User: What surface does this nanobody cover on its target, a RimJ/RimL family N-acetyltransferase from Microbacteriaceae?

Target: MAVPFRGRGLLTEAAHAVVEFGFDSAPAGLGLVRIEWHAYAGNVASARVARRVGFHFEGTLRLGAAGRNGREDDWVAGMLVGDREKSPAWSILP

Starting nanobody: QVKLQESGGGLVQPGGSLRLSCASSVPHFSRFGLGWYRQAPGKQRELVAGISSDGSTYYADSVKGRFTISRDDAKNTVFLQMNSLTTEDTAVYYCNAGLEALGIRLDYWGQGTQVTVSS

Predicted complex (target, then binder):
């Protein structure tokens, strides 16, 4: 018996869990005060997840990431432990 | 506050050896990838050596065969054995503990320890 396409929200749920682990107090979590999201420029699917979980887009680092075939532009977003508001619009997303 | 604290830096003559240590209070230490980075004056910080949670290692070409990274998860410590040092190895050395999932990076950084190789 297949569960038809119940995986649509799994990346968002997983990303929330990673964020929560980063911010939760030690020893249950890591007690971080700032975390970052990175992706190669053009990875819109990852960017949508990051915006949805509350990251704030901070910019594109020109050739900031190493890739298999050379360096690529790096999209960067940040989140602070105190952030509770919806992230603003991202210039790289519609 | 969770900390990474480097020690073992100092002044050494060319051809000499140093062992850097990084003591950690990072929770879930065994799950982290660990790394040593260095930054010489006027240069960008560079990865020198890394060790994954499963023990796999990475070395920059400039240090292969001379430097050895190791980890002791029971003592929450990562080490860098540096042999056959040259003046080009002079830098501030930083310890890093990192996790990454779904593009999200969770990192701790130490404050750094100075290594000076001079005759």
């Amino acid at each position: 018996m297949a569960v038809p396409f119940r995986g649509r929200g799994l990346l968002t749920e997983a990303a929330h869990a990673v964020v929560e682990f980063g911010f939760d107090s030690a020893p249950a979590g890591l007690g971080l005060v700032r975390i970052e999201w990175h992706a190669y420029a053009g990875n819109v699917a990852s960017a949508r997840v990051a915006r949805r979980v509350g990251f704030h887009f901070e910019g594109t680092l020109r050739l900031g990431a190493a890739g298999r075939n050379g360096r690529e532009d790096d999209w960067v977003a940040g989140m602070l432990v105190g952030d509770r508001e919806k992230s603003p619009a991202w210039s790289i997303l519609p | 506050q969770v900390k990474l604290q480097e020690s073992g830096g100092g002044l050494v003559q060319p051809g000499g050896s140093l062992r850097l240590s990084c003591a950690s209070s990072v929770p879930h230490f065994s799950r982290f990838g660990l790394g040593w980075y260095r930054q010489a004056p006027g240069k960008q910080r560079e990865l020198v050596a890394g060790i994954s949670s499963d023990g796999s290692t990475y070395y920059a070409d400039s240090v292969k065969g001379r430097f050895t990274i190791s980890r002791d998860d029971a003592k929450n410590t990562v080490f860098l054995q540096m042999n056959s040092l040259t003046t080009e190895d002079t830098a501030v050395y930083y310890c890093n503990a990192g996790l990454e999932a779904l593009g999200i990076r969770l990192d701790y950084w130490g404050q750094g320890t100075q290594v000076t190789v001079s005759s």

Model: Numbering each chain sequentially, its CDR3 covers the target's helix from A14 to G22 and strand from I35 to H38, while CDR1 and CDR3 meet the loop around target L30. All structures and binding changes here are computed, not measured. Each mutant is compared with the template, the best design so far.

User: Binder L99 grazes target F21 and L30, and G103 shares a backbone hydrogen bond with target H38. After L99->V + G103->A, is binding more or less avid?

Model: Apparently neither; predicted binding is about level. V99 has no steady contact, but A103 keeps the bond, so a methyl seems to fit.

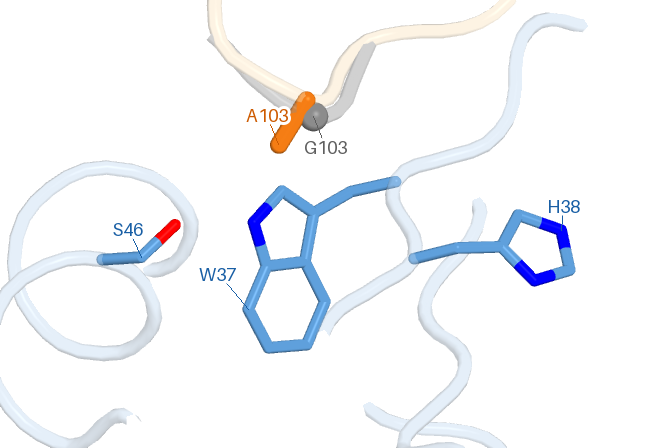
G103->A near target W37, H38 and S46, with old side chains gray, new ones orange and target residues blue. Throughout, dashed lines are the polar contacts of just the one model drawn; the text counts only contacts that most of the models share.

User: Binder L106 sits against target G22, L30, L32 and I35. Assess whether L106->V gains or loses affinity.

Model: It is predicted to lose affinity. V106 retains only target L30 and L32, and binder Y108 loses its contacts. Valine is probably too short for this hydrophobic recess.

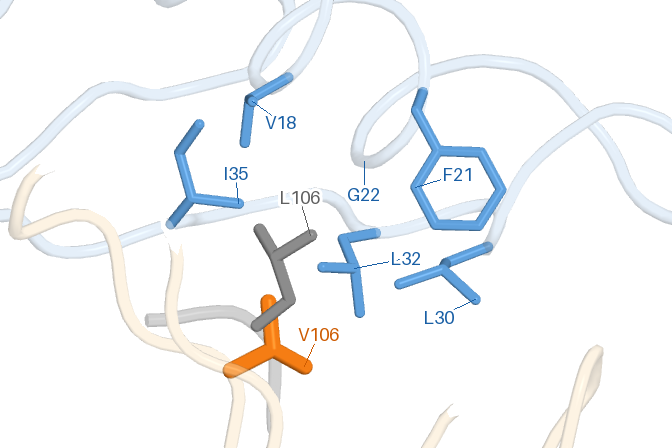
L106->V near target G22, L30, L32 and I35.

User: Binder R105 rests on target H38 and bonds backbone to backbone with E36. Does R105->K attach better?

Model: No, about as before in the model. Lysine keeps both interactions, so arginine's guanidinium seems dispensable.

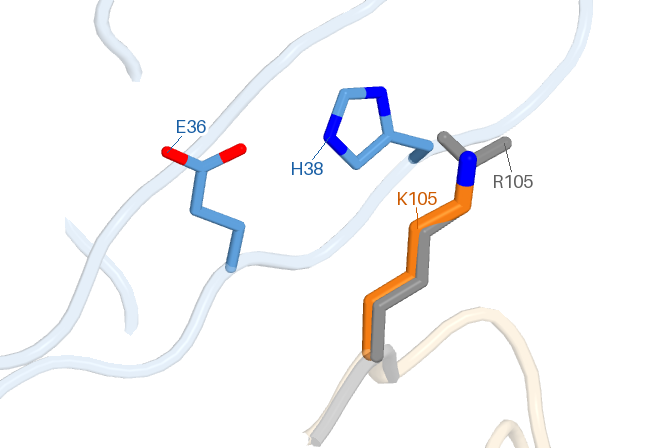
R105->K near target E36 and H38.

User: Binder L102 touches target A14 and A15. Is binding more or less avid after L102->I?

Model: Predicted binding looks unchanged. Isoleucine, similarly sized and nonpolar, covers the same alanines.

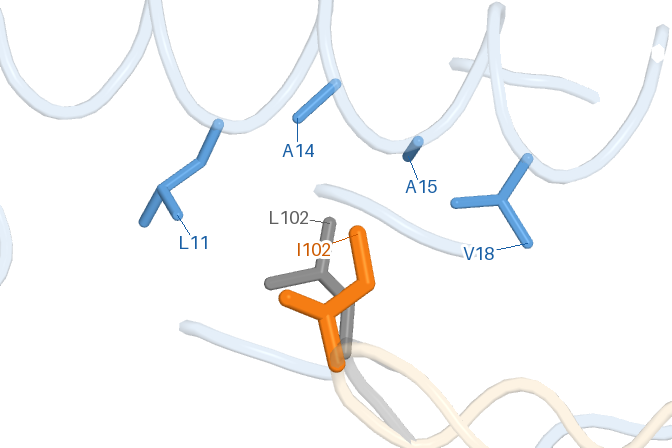
L102->I near target A14 and A15.

User: In CDR1, F32 leans on target L30. Is F32->V likely to gain or lose affinity?

Model: Likely to lose, by prediction. V32 makes no steady contact, and binder Y108 also leaves target L30. The large ring may support that whole corner.

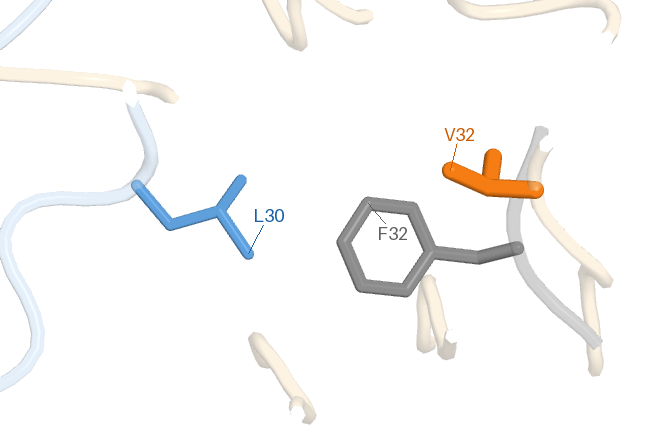
F32->V near target L30.

User: Binder A101 meets target V18, and I104 meets A15, V18 and F55. Does A101->G + I104->L attach better?

Model: No, it is predicted to attach less well. G101 only brushes target L11 and S46, L104 adds W37, and the binder shifts, parting its F32 from target L30. Either replacement could be responsible.

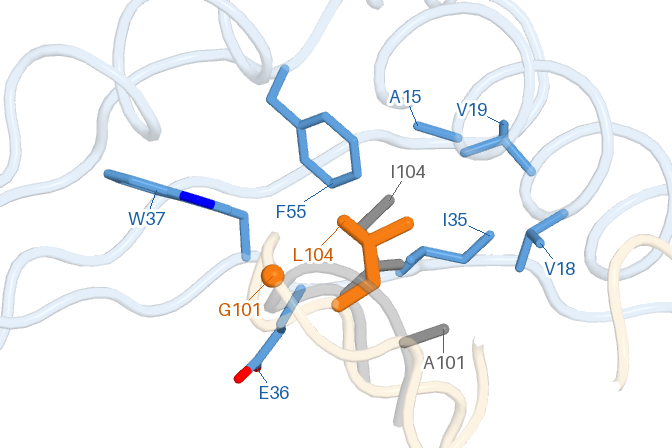
A101->G + I104->L near target A15, V18, W37 and F55.

User: The binder's P27 skims target G29 and L30. More or less avid after P27->Y?

Model: Neither, the model suggests. Tyrosine reaches the target's A26 and P27, but touching this loop apparently adds little.

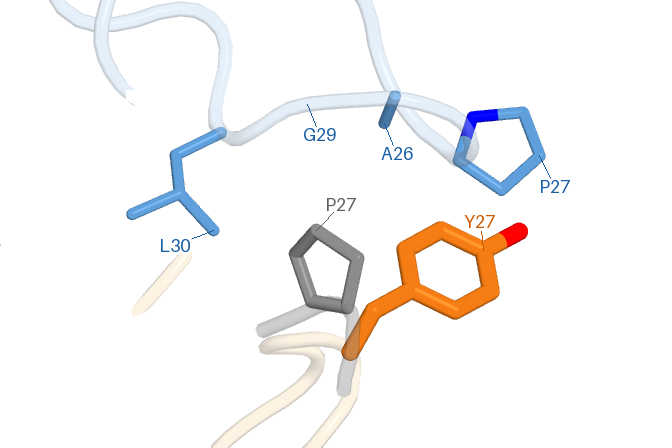
P27->Y near target A26, P27, G29 and L30.

User: Assess G103->F + L106->V, which alters the binder residues bonded to target H38 and nestled beside I35.

Model: A large loss of affinity is predicted, and the binder cannot be placed reliably. L106->V alone costs less, so bulk at 103 probably adds harm.

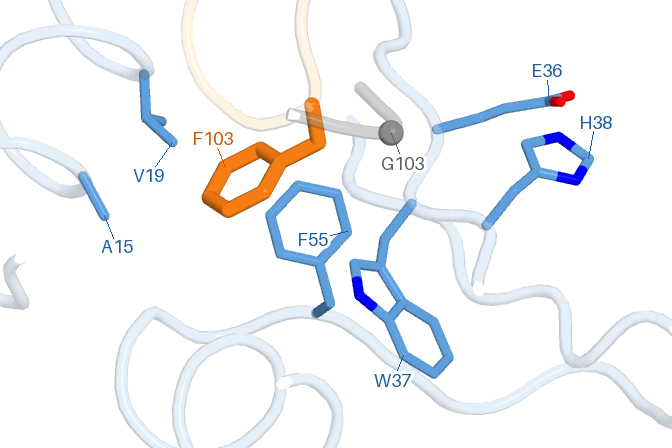
G103->F near target E36, W37 and H38.

User: Does L99->F attach better, given the binder leucine's faint contact with target F21 and L30?

Model: Yes, it is predicted to, and becomes the template. F99 only grazes target V18, while binder F32 gains target F21 and binder V2 gains L30. Binder A101 and Y108 lose contacts, so the benefit is hard to explain; the ring may reposition its neighbors.

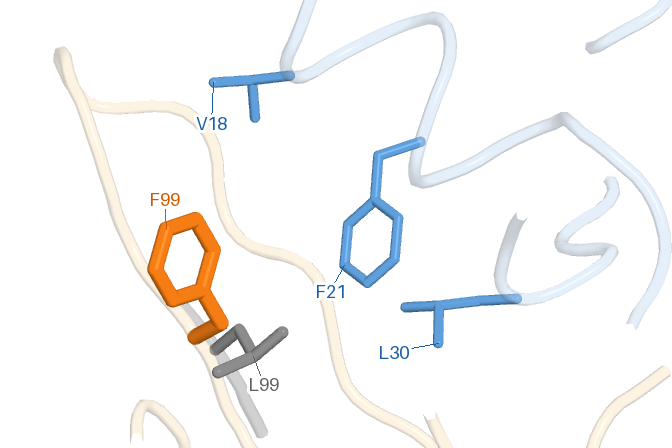
L99->F near target V18, F21 and L30.

User: Binder A101 now hardly reaches target V18. Is binding more or less avid after A101->F?

Model: More avid, the prediction says, and this is the new template. F101 spans target A14, A15 and V18, whose small side chains plausibly leave room for a ring. Binder L102 moves to target L11, and its backbone hydrogen-bonds to W37 and S46.

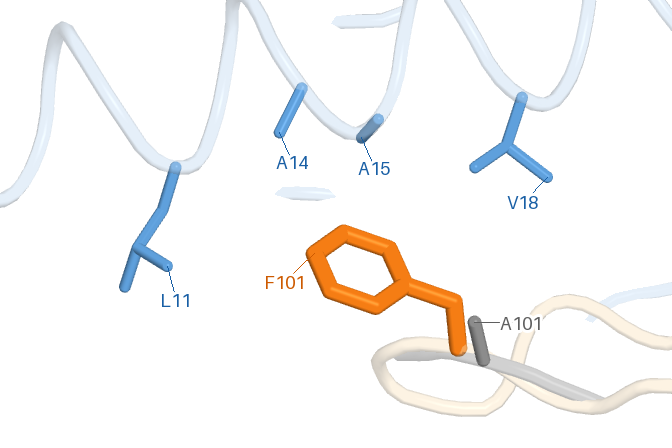
A101->F near target A14, A15 and V18.

User: Binder G103 still bonds to target H38. Would G103->F alone gain or lose affinity?

Model: It is expected to lose heavily. The bond survives and the ring meets target S46, but binder F99 and F101 lose helix contacts. Unlike a methyl, a ring seems to push the loop out of place.

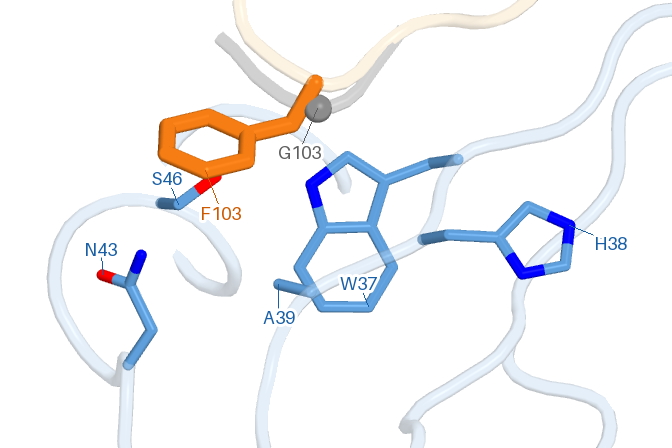
G103->F near target W37, H38 and S46.

User: Binder I104 now contacts target A15, V19 and F55. Does I104->L attach better?

Model: No, far less well in the model. Leucine trades target V19 for V18, and binder L102 loses both backbone bonds. Isoleucine's branching near the backbone probably suits this spot between helix and strand.

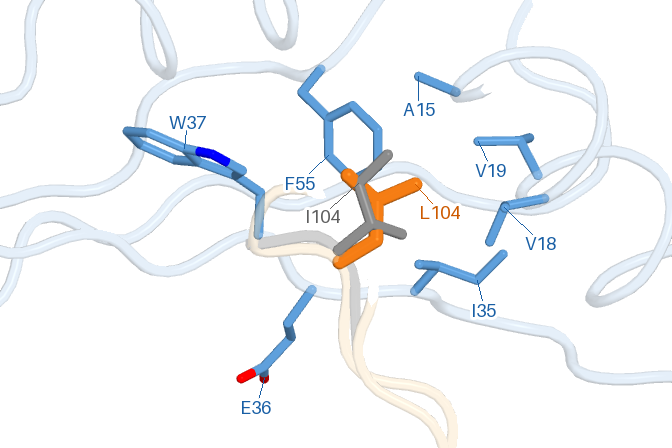
I104->L near target A15, V18, V19 and F55.

User: Binder L102 lies against target L11, its backbone bonded to W37 and S46. More or less avid after L102->M?

Model: Apparently neither; computed binding holds. Methionine keeps all that and adds target V49, with no evident benefit.

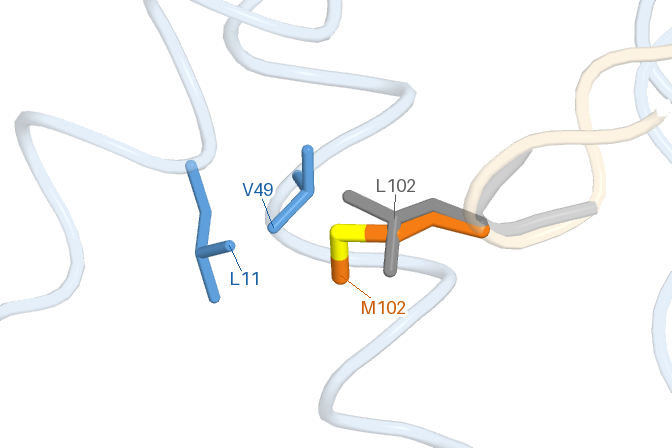
L102->M near target L11 and V49.

User: Binder H28 touches target F21, while G98 has no steady contact. Assess H28->F + G98->K.

Model: It is predicted to gain affinity, and both replacements enter the template. F28 stays on target F21, K98 makes no lasting contact, and binder V26 gains target P27. A less polar ring may suit F21, but neither replacement can be credited separately.

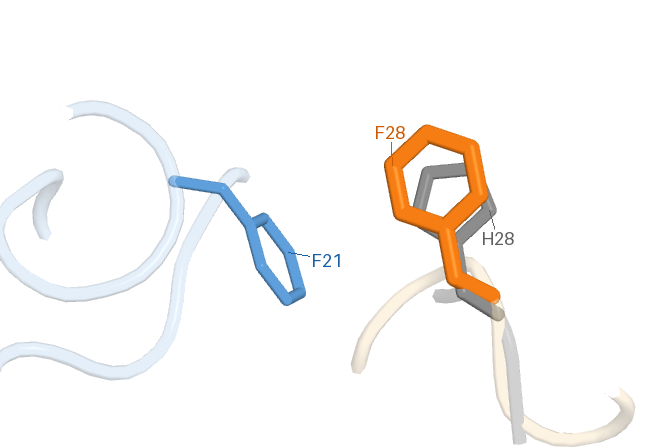
H28->F near target F21.

User: Binder F32 now touches target F21 and L30. Does F32->Q attach better?

Model: No, predicted attachment is far weaker. Glutamine holds neither, and binder F28 leaves target F21 too. As with valine, losing the ring seems to unsettle this hydrophobic cluster.

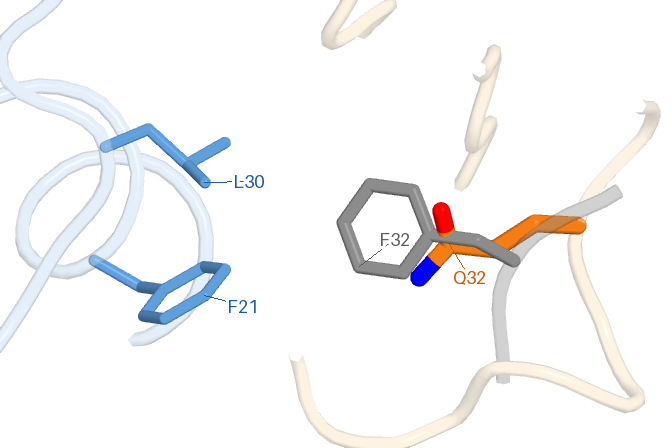
F32->Q near target F21 and L30.

User: After L102->E, which charges the binder residue beside target L11, is binding more or less avid?

Model: It looks unchanged in the prediction. Glutamate keeps the L11 contact and the bonds to target W37 and S46, suggesting the backbone matters most here.

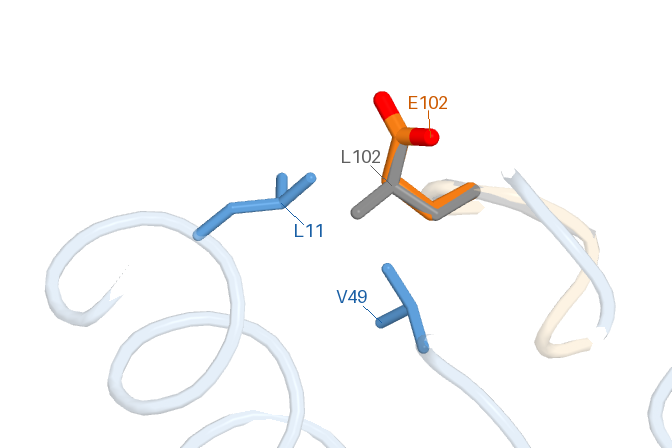
L102->E near target L11 and V49.

User: Binder F99 now rests on target V18, and Y108 on L30. Does F99->D + Y108->F gain or lose affinity?

Model: A loss is predicted. F108 keeps target L30, whereas D99 has no steady contact and binder F101 loses target A15. A charge beside the nonpolar helix is the likelier cause, though the pair leaves that unproven.

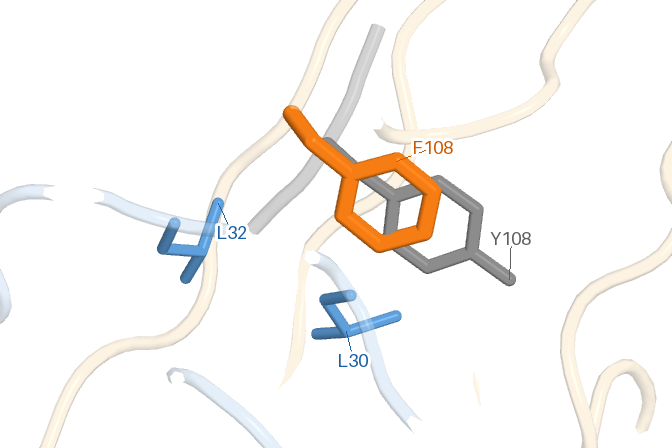
Y108->F near target L30 and L32.

User: Which design comes out best?

Model: The one carrying H28->F + G98->K + L99->F + A101->F. It is predicted to bind far better than the start, with a confidently modelled interface.

Its sequence: QVKLQESGGGLVQPGGSLRLSCASSVPFFSRFGLGWYRQAPGKQRELVAGISSDGSTYYADSVKGRFTISRDDAKNTVFLQMNSLTTEDTAVYYCNAKFEFLGIRLDYWGQGTQVTVSS

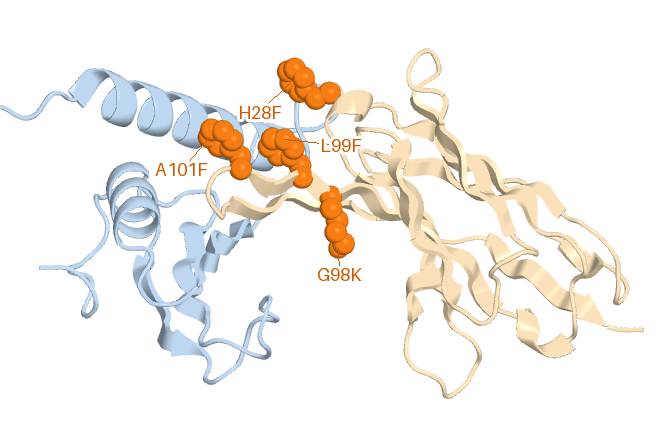
The final complex, target pale blue and binder pale orange, with side chains that differ from the start as orange spheres.

User: What does this target want from a binder?

Model: The predictions favor hydrophobic cover for its helix and adjoining loop, plus backbone hydrogen bonds to its strand. On the binder, that means phenylalanine at 99 and 101 over the helix, and at 32 against target F21 and L30, with F28 and K98 supported only as a pair. They favor isoleucine at 104 and leucine at 106. Binder 102, 103 and 105 supply the backbone bonds: 102 accepts varied side chains, 105 takes arginine or lysine, and 103 should stay small. Avoid bulk at 103, leucine at 104, shortening 106, losing the ring at 32, and probably aspartate at 99.